# Designing a minibinder for the ATP synthase epsilon chain

The target is the ATP synthase epsilon chain from Planctomycetia.

Target sequence: MAGISCIVVTPEDTILDEKADFVVVPLFDGELGIGANHSPMIGRLGYGELRLRTGGNVQRFYVDGGFVEVLGDTITVLTNQAVLTTEVDLEESRSQLAEANKLPIATAEQLEIRERRISQARGKIRLADRG

Starting binder: DGEEMLLEELKKLQEEAIKIKKRRERMKKKIVKIQKKIKKGGGDDSEELEKEVEKLRKKLKKVAKKFKKIMERMIEVFEELKELQSQ

The two are predicted to dock like this:
Amino acid sequence: MAGISCIVVTPEDTILDEKADFVVVPLFDGELGIGANHSPMIGRLGYGELRLRTGGNVQRFYVDGGFVEVLGDTITVLTNQAVLTTEVDLEESRSQLAEANKLPIATAEQLEIRERRISQARGKIRLADRG
Amino acid sequence: DGEEMLLEELKKLQEEAIKIKKRRERMKKKIVKIQKKIKKGGGDDSEELEKEVEKLRKKLKKVAKKFKKIMERMIEVFEELKELQSQ
């Protein structure tokens, strides 16, 4: 008997709309575990692993920043990308990191873009190394 | 006050994102139905049906851009809220 609904949405698609016993989301400043009857909260989603447990089964997704809301028994995750961790390409992610390290830092906007892309690439590398 | 206004804006943005998600799903279902007609028909209507699918796909791209802007605005509002709360 699942206690919460987890909805993961990207601009192009609804990636996940399922019931779960427990969900772990990667906030910008740490991981948050969410079970049934969790207090309402709003958070900024980081670049990392979302885990969804249903019974004895665990699904794992890389999520690419965005936003999370917990209200009642519903978790809504809005992200730019969500892919199964087993589908994350390590070599592509390392190439993305190398390209991000070459980006200019002359303005605040340029620095923000560079830091975002470095964080995205590093998040994917961490997940691809674990398998 | 300022904090309450920001929280209300976040709620409205989240509600708008959900509406866009539903609209997107309806358009995708319509595309599937049209594509089934194209496979069954294979006749005079195929060109007109393909144009309708292309029109729907262009709308999906616009909706995706709007959704992304809503997400970006939600992040901006969240950062403003965090800054206000740290004062």
């Amino acid at each position: 008997m699942a206690g919460i609904s987890c909805i993961v949405v990207t601009p192009e698609d609804t990636i996940l709309d399922e019931k779960a016993d427990f969900v772990v989301v990667p906030l910008f400043d740490g991981e948050l575990g969410i079970g049934a009857n969790h207090s309402p909260m709003i958070g900024r989603l980081g670049y990392g692993e979302l885990r969804l447990r249903t019974g004895g089964n665990v699904q794992r997704f890389y999520v690419d920043g965005g936003f999370v809301e917990v209200l009642g028994d519903t978790i809504t995750v809005l992200t730019n990308q969500a892919v199964l961790t087993t589908e994350v390409d390590l070599e592509e992610s390392r190439s993305q990191l190398a390209e991000a390290n070459k980006l200019p830092i002359a303005t605040a906007e340029q620095l923000e873009i560079r830091e975002r892309r470095i964080s995205q690439a590093r998040g994917k590398i961490r997940l691809a190394d674990r398998g | 006050d300022g904090e309450e206004m920001l929280l209300e804006e976040l709620k409205k943005l989240q509600e708008e994102a959900i509406k866009i998600k539903k609209r997107r799903e309806r358009m995708k279902k319509k595309i599937v139905k049209i594509q089934k007609k194209i496979k069954k028909g294979g006749g005079d209507d195929s060109e007109e049906l393909e144009k309708e699918v292309e029109k729907l796909r262009k709308k999906l791209k616009k909706v995706a851009k709007k959704f992304k802007k809503i997400m970006e605005r939600m992040i901006e509002v969240f950062e403003e809220l965090k800054e206000l709360q740290s004062q």

All structures and binding effects described here come from computation, and none has been measured.

## Contacts near target P11 and R44

Mutant 1 makes the binder edits L7->Y, K28->N, K68->Q and M71->N, and ranks far worse than the starting design, our initial reference. No reliable complex is predicted. In the reference, binder L7 grazes target I42, K28 binds target E12 and D13, K68 rests on target P11, and M71 touches target P11, L78, T79 and N80. Losing charge and nonpolar surface may both matter, but the edits cannot be judged separately.

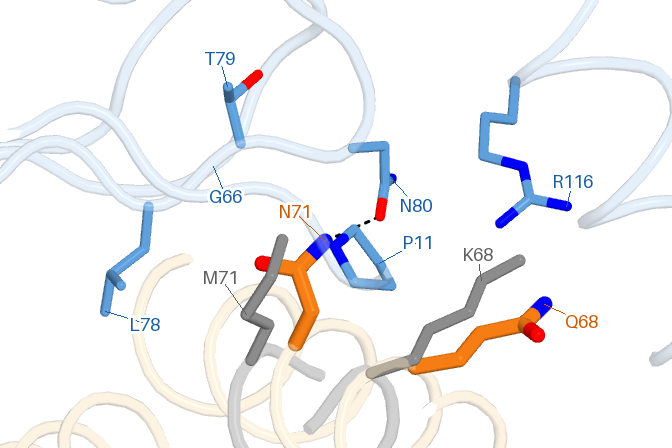
Binder edits M71->N and K68->Q near target P11, L78, T79 and N80, with old side chains gray, new ones orange and target residues blue. In every panel, a dashed line is a polar contact in that particular model; the text counts only contacts that most of the models share.

Mutant 2, K68->A, ranks worse. On binder helix 2, alanine still touches target P11, as lysine does. The contacts alone do not explain the drop, though a methyl group offers less surface than lysine and no charge to complement the acidic residues nearby.

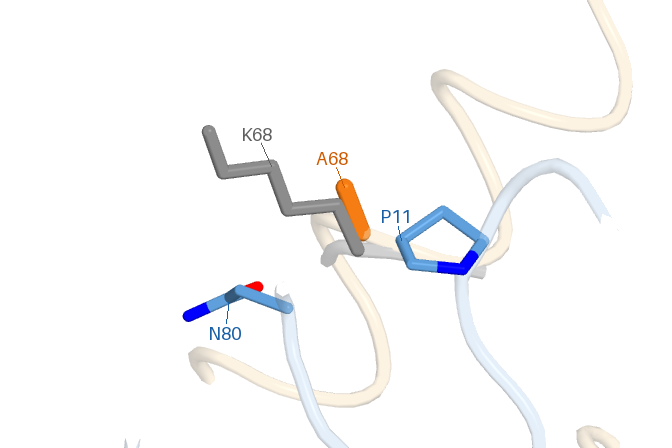
Binder edit K68->A with target P11 and N80.

With F78->W, mutant 3 ranks better and becomes the reference. Phenylalanine on helix 2 touches target I42, G43, R44 and F67, whereas tryptophan concentrates on R44 and F67. Its broader ring plausibly suits these arginine and aromatic neighbours. Elsewhere, binder K68 gains a salt bridge to target E12, while M71 leaves target P11 and N80, and I75 leaves target G66.

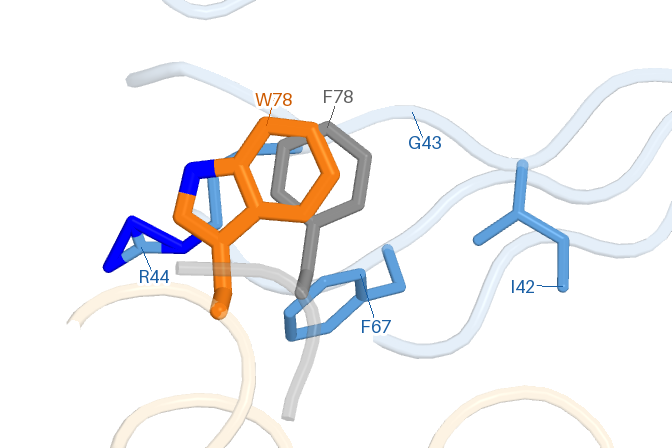
Binder edit F78->W with target I42, G43, R44 and F67.

## Helix 1 along the target's strands

Mutant 4 carries E25->S and ranks far worse. Glutamate on helix 1 hydrogen-bonds to target T14, but serine makes no lasting contact, probably because it is too short. The salt bridge from binder K68 to target E12 also disappears.

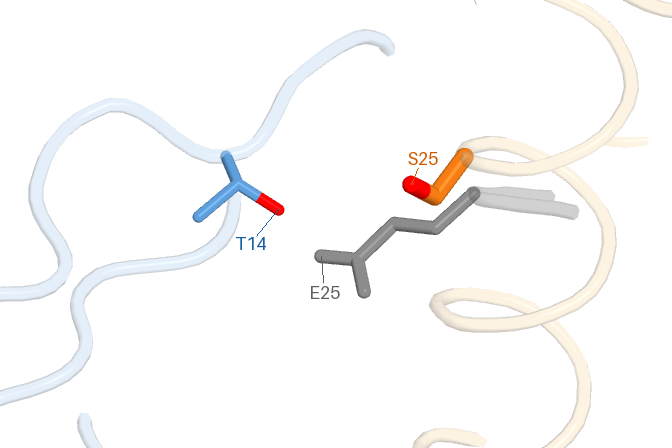
Binder edit E25->S with target T14.

Q14->K, in mutant 5, leaves the ranking about the same and is not kept. Binder glutamine hydrogen-bonds to target E69, and lysine lies against the same residue and forms a salt bridge. Trading one polar interaction for another need not bring a net gain.

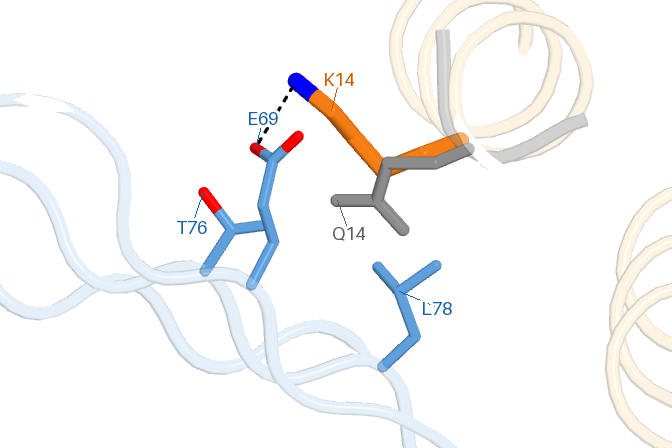
Binder edit Q14->K with target E69, T76 and L78.

Mutant 6, K21->A, ranks better, and the edit is carried forward. Lysine touches target V9 and T14, while alanine touches only V9. Binder A17 now meets target L78, I18 meets target T76, and Q14 moves its hydrogen bond from target E69 to the T76 backbone. The smaller side chain appears to let helix 1 settle against the strands.

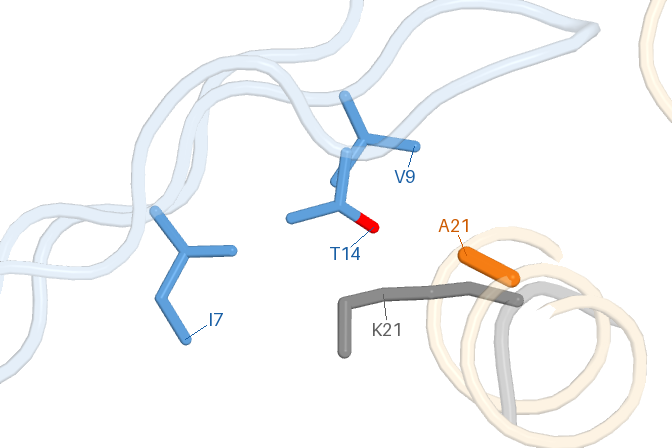
Binder edit K21->A with target I7, V9 and T14.

## The surface around target V9 and L78

For mutant 7 the edit is M71->L, and the ranking is essentially level, so methionine stays. Leucine keeps the contact with target L78 but gives up T79. Binder Q14 returns to target E69, while A17 and A21 lose touch with target L78 and V9. Another nonpolar residue seems acceptable here, even with some rearrangement.

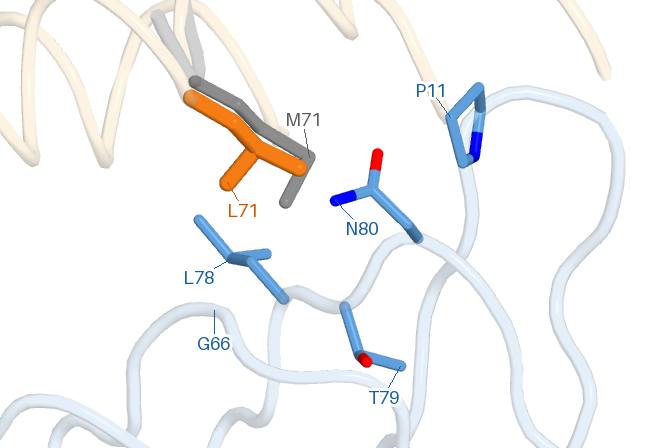
Binder edit M71->L with target P11, L78, T79 and N80.

Mutant 8 combines R24->Y, E25->Y, M71->P and W78->A, and ranks far worse. Its placement on the target is uncertain. The edits replace binder R24, which hydrogen-bonds along target T10 to T14, and E25, another partner of T14. They also put a helix-breaking proline opposite target L78 and remove the ring beside target R44 and F67. Any of these could contribute.

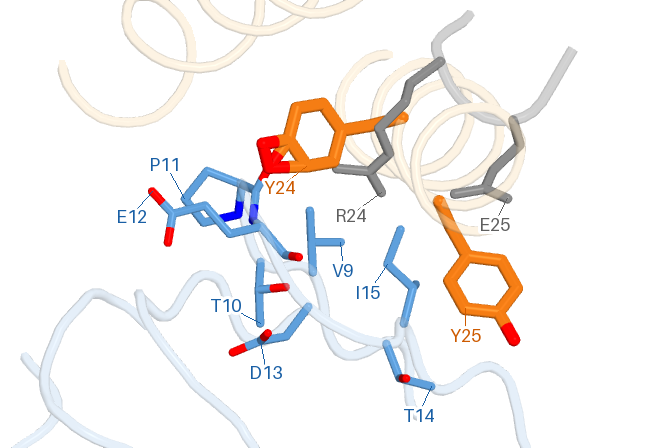
Binder edits R24->Y and E25->Y with target residues V9 through I15.

A21->I makes mutant 9 rank far worse. Isoleucine still touches target V9, but the contacts that binder Q14, A17 and I18 gained with target T76 and L78 in mutant 6 are gone. Restored links from binder Q14 to target E69 and from E79 to target R44 do not compensate. Together, the two mutants suggest that bulk at position 21 holds the helix away from the strands.

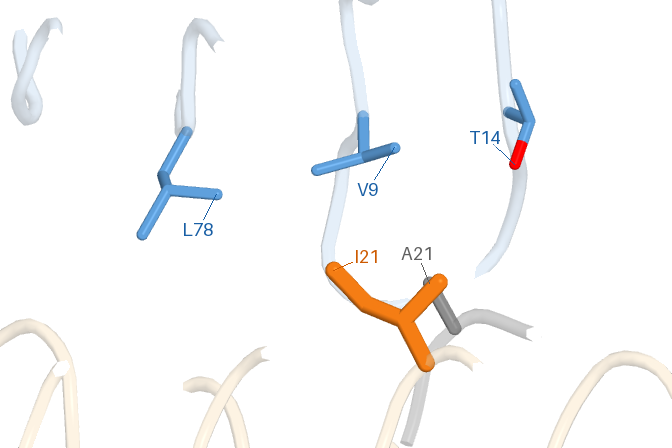
Binder edit A21->I with target V9, T14 and L78.

## The target's acidic loop and its neighbours

Mutant 10, K28->V, ranks far worse, and no dependable binding arrangement emerges. Lysine on helix 1 hydrogen-bonds to the backbone of target E12 and forms a salt bridge with D13. A valine side chain can do neither. Since this edit comes alone, it is good evidence that the lysine helps anchor the modelled complex.

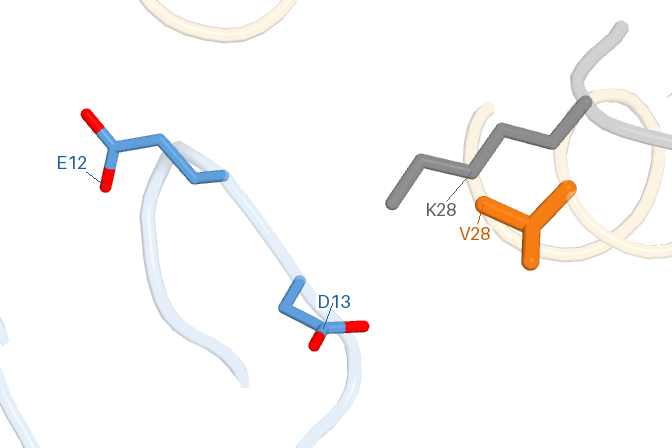
Binder edit K28->V with target E12 and D13.

Mutant 11 brings together K11->Y, R24->T, V63->L and K68->R. It ranks better, and all four edits enter the reference. Binder K11 only brushes target I42 and E69, whereas tyrosine lies against both and M41. Binder R68 keeps the contact with target P11 and forms a salt bridge to E12, which binder A64 now also touches. Position 63 stays clear of the target.

Binder T24 gives up arginine's hydrogen bonds and only skims target P11 and E12. Binder E25 loses its earlier hydrogen bond to target T14, though it bonds to that residue's backbone in this design. The aromatic surface and the charge pair may outweigh these losses, but no single edit can take the credit.

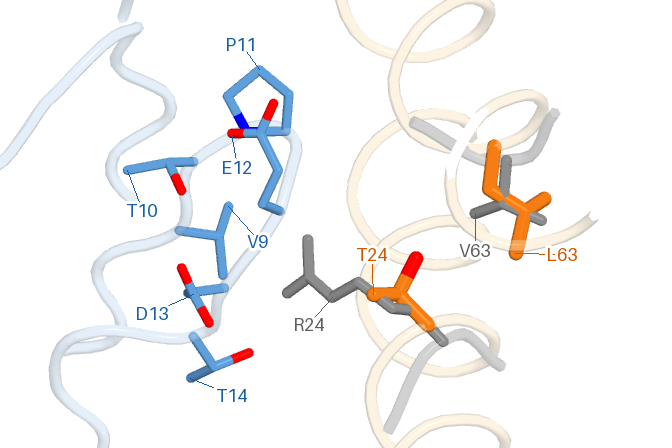
Binder edits R24->T and V63->L with target residues V9 through T14.

With I18->M, A21->L, E25->D and M71->I, mutant 12 ranks far worse. The prediction finds no convincing fit. In the reference, binder I18 and M71 both contact target L78, A21 faces target V9, and E25 reaches target T14. More bulk at 21 and a shorter reach at 25 echo mutants 9 and 4, although neither is isolated here.

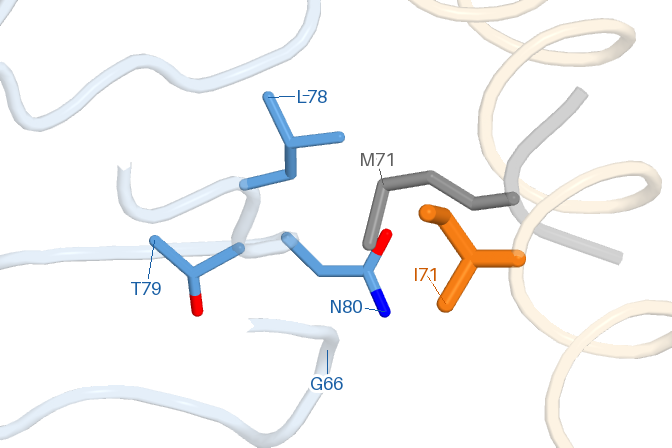
Binder edit M71->I with target G66, L78, T79 and N80.

## Helix 2 opposite target R44

Mutant 13, I75->E, ranks about level with the reference and is not adopted. Like isoleucine, glutamate lies against target R44 and F67, and it adds a salt bridge to R44. The cost of partly removing a charge from water may cancel that benefit.

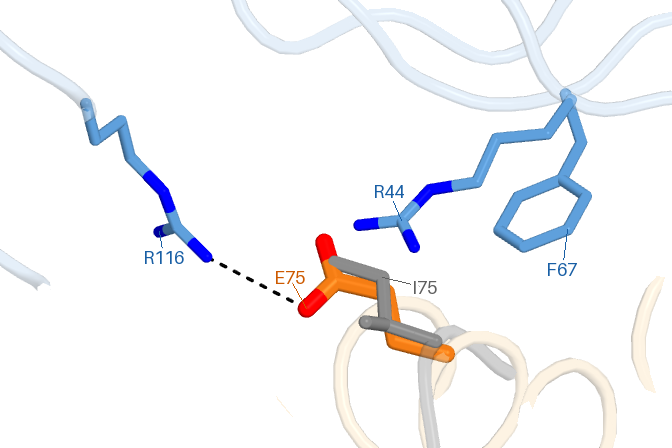
Binder edit I75->E with target R44, F67 and R116.

The edits in mutant 14 are R68->W, M74->Y, I75->W and W78->I, and it ranks far worse. No trustworthy complex is obtained. Binder position 68 loses the charge that pairs with target E12. Positions 74, 75 and 78 all face target F67 in the reference, so adding rings at the first two while removing one from the third may spoil their shared fit.

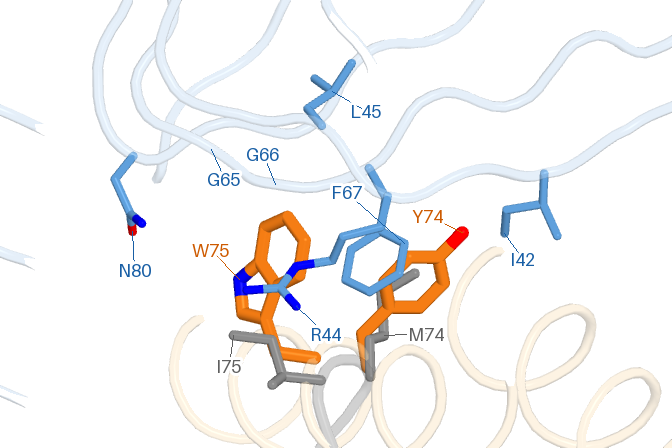
Binder edits I75->W and M74->Y near target I42, R44, G66 and F67, with the mutant superimposed on the reference's pose.

Mutant 15 reverses a charge with E79->R and ranks far worse. Binder glutamate forms a salt bridge with target R44, whereas arginine puts a positive charge beside it. A new salt bridge to target E112 apparently cannot offset the lost pairing and the repulsion.

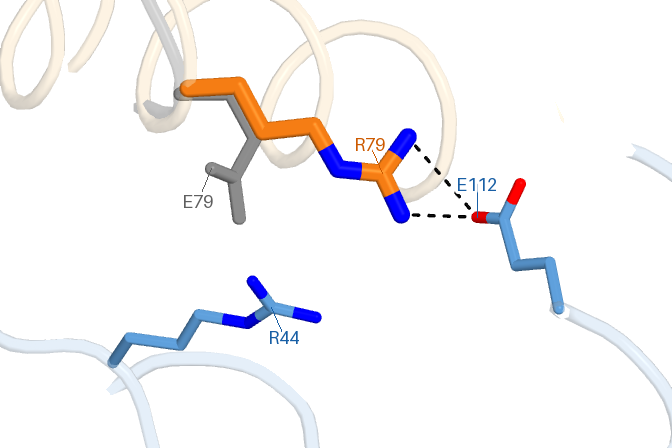
Binder edit E79->R with target R44 and E112.

## Both helices across the target's sheet

A17->S, T24->S, A64->G and M71->R together make mutant 16 rank far worse. Its docking is unresolved. Binder A17 and M71 both contact target L78 in the reference, and serine and arginine would bring polar groups to that nonpolar spot. Binder T24 and A64 face target P11 and E12, and glycine at 64 may also loosen helix 2. These explanations remain untested individually.

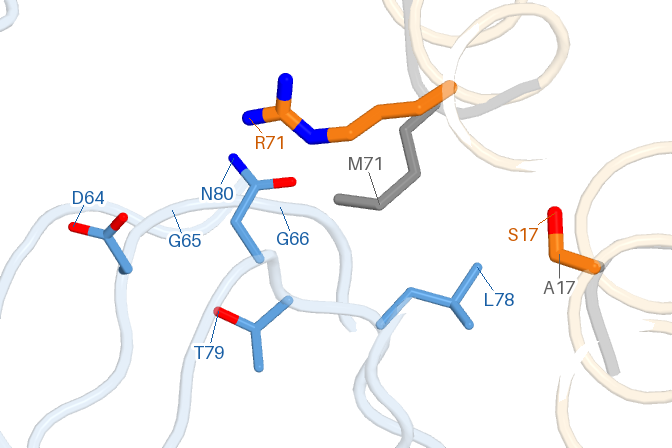
Binder edits M71->R and A17->S with target G66, L78, T79 and N80.

Mutant 17 carries A21->S, E25->K, K28->N and M74->I, and ranks far worse. Binder S21 still touches target V9, but K25 abandons target T14 for a salt bridge with D17. Binder N28 keeps the bond to the target E12 backbone but offers D13 only a neutral hydrogen bond. Binder I74 retains target F67 and loses L78.

Binder L10 gains target F67, while Y11, I18 and A64 lose target M41, L78 and E12, respectively. Weaker anchoring and thinner nonpolar coverage may both contribute.

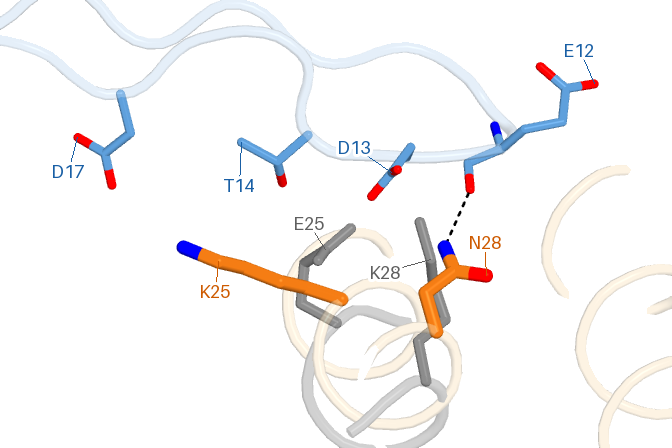
Binder edits E25->K and K28->N with target E12, D13, T14 and D17.

Mutant 18, with L10->S, Y11->L, A64->R and M74->L, ranks far worse. Binder S10 scarcely reaches target I42, which L10 covers. Binder L11 keeps target E69 but loses M41 and I42, and L74 keeps target F67 but loses L78. Binder Q14, I18 and E25 also shed contacts with target T76, L78 and T14, respectively. Binder R64 stays against target P11 and E12 and adds a salt bridge to E12, seemingly too little to repay the lost packing.

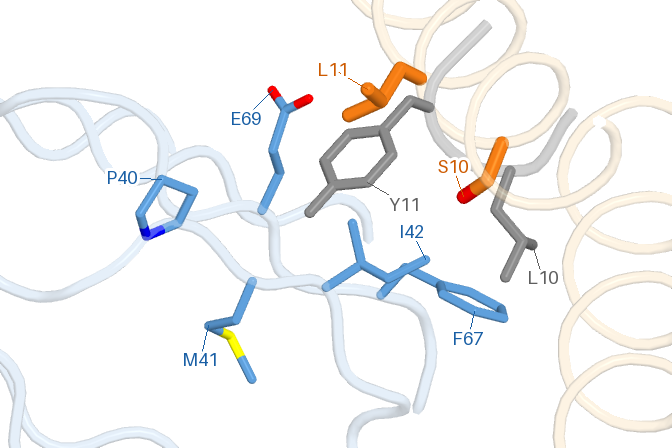
Binder edits Y11->L and L10->S with target M41, I42, F67 and E69.

## What this target wants from a binder

The best design overall is mutant 11, which carries K11->Y, K21->A, R24->T, V63->L, K68->R and F78->W. It ranks far better than the start, and its interface is predicted with confidence.

Final binder: DGEEMLLEELYKLQEEAIKIAKRTERMKKKIVKIQKKIKKGGGDDSEELEKEVEKLRKKLKKLAKKFRKIMERMIEVWEELKELQSQ

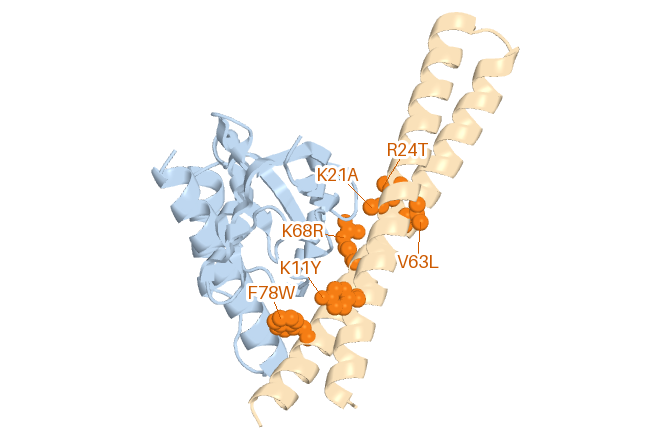
The whole final complex, with the target pale blue, the binder pale orange and side chains that differ from the start as orange spheres.

The predictions favor nonpolar coverage of the target's strands. Binder A17, I18, F67, M71 and M74 gather around target L78, and binder L10 and Y11 cover target I42, although the tyrosine's benefit is never isolated. At binder position 78, tryptophan is preferred over phenylalanine against target R44 and F67. Position 21, facing target V9, does best with a small alanine.

Around this surface, the predictions favor polar side chains with suitable reach and charge. These are binder K28 for target E12 and D13, E25 for target T14, E79 for target R44, and a long basic residue at 68 beside target P11 and E12. Lysine at binder position 14, leucine at 71 and glutamate at 75 are each tolerated without gain.

The changes to avoid, on these predictions, are bulk at binder position 21, short side chains at 25 and 68, loss of the lysine at 28, and a positive charge at 79. An added salt bridge is not by itself expected to strengthen binding, especially when it comes with a loss of nonpolar contact.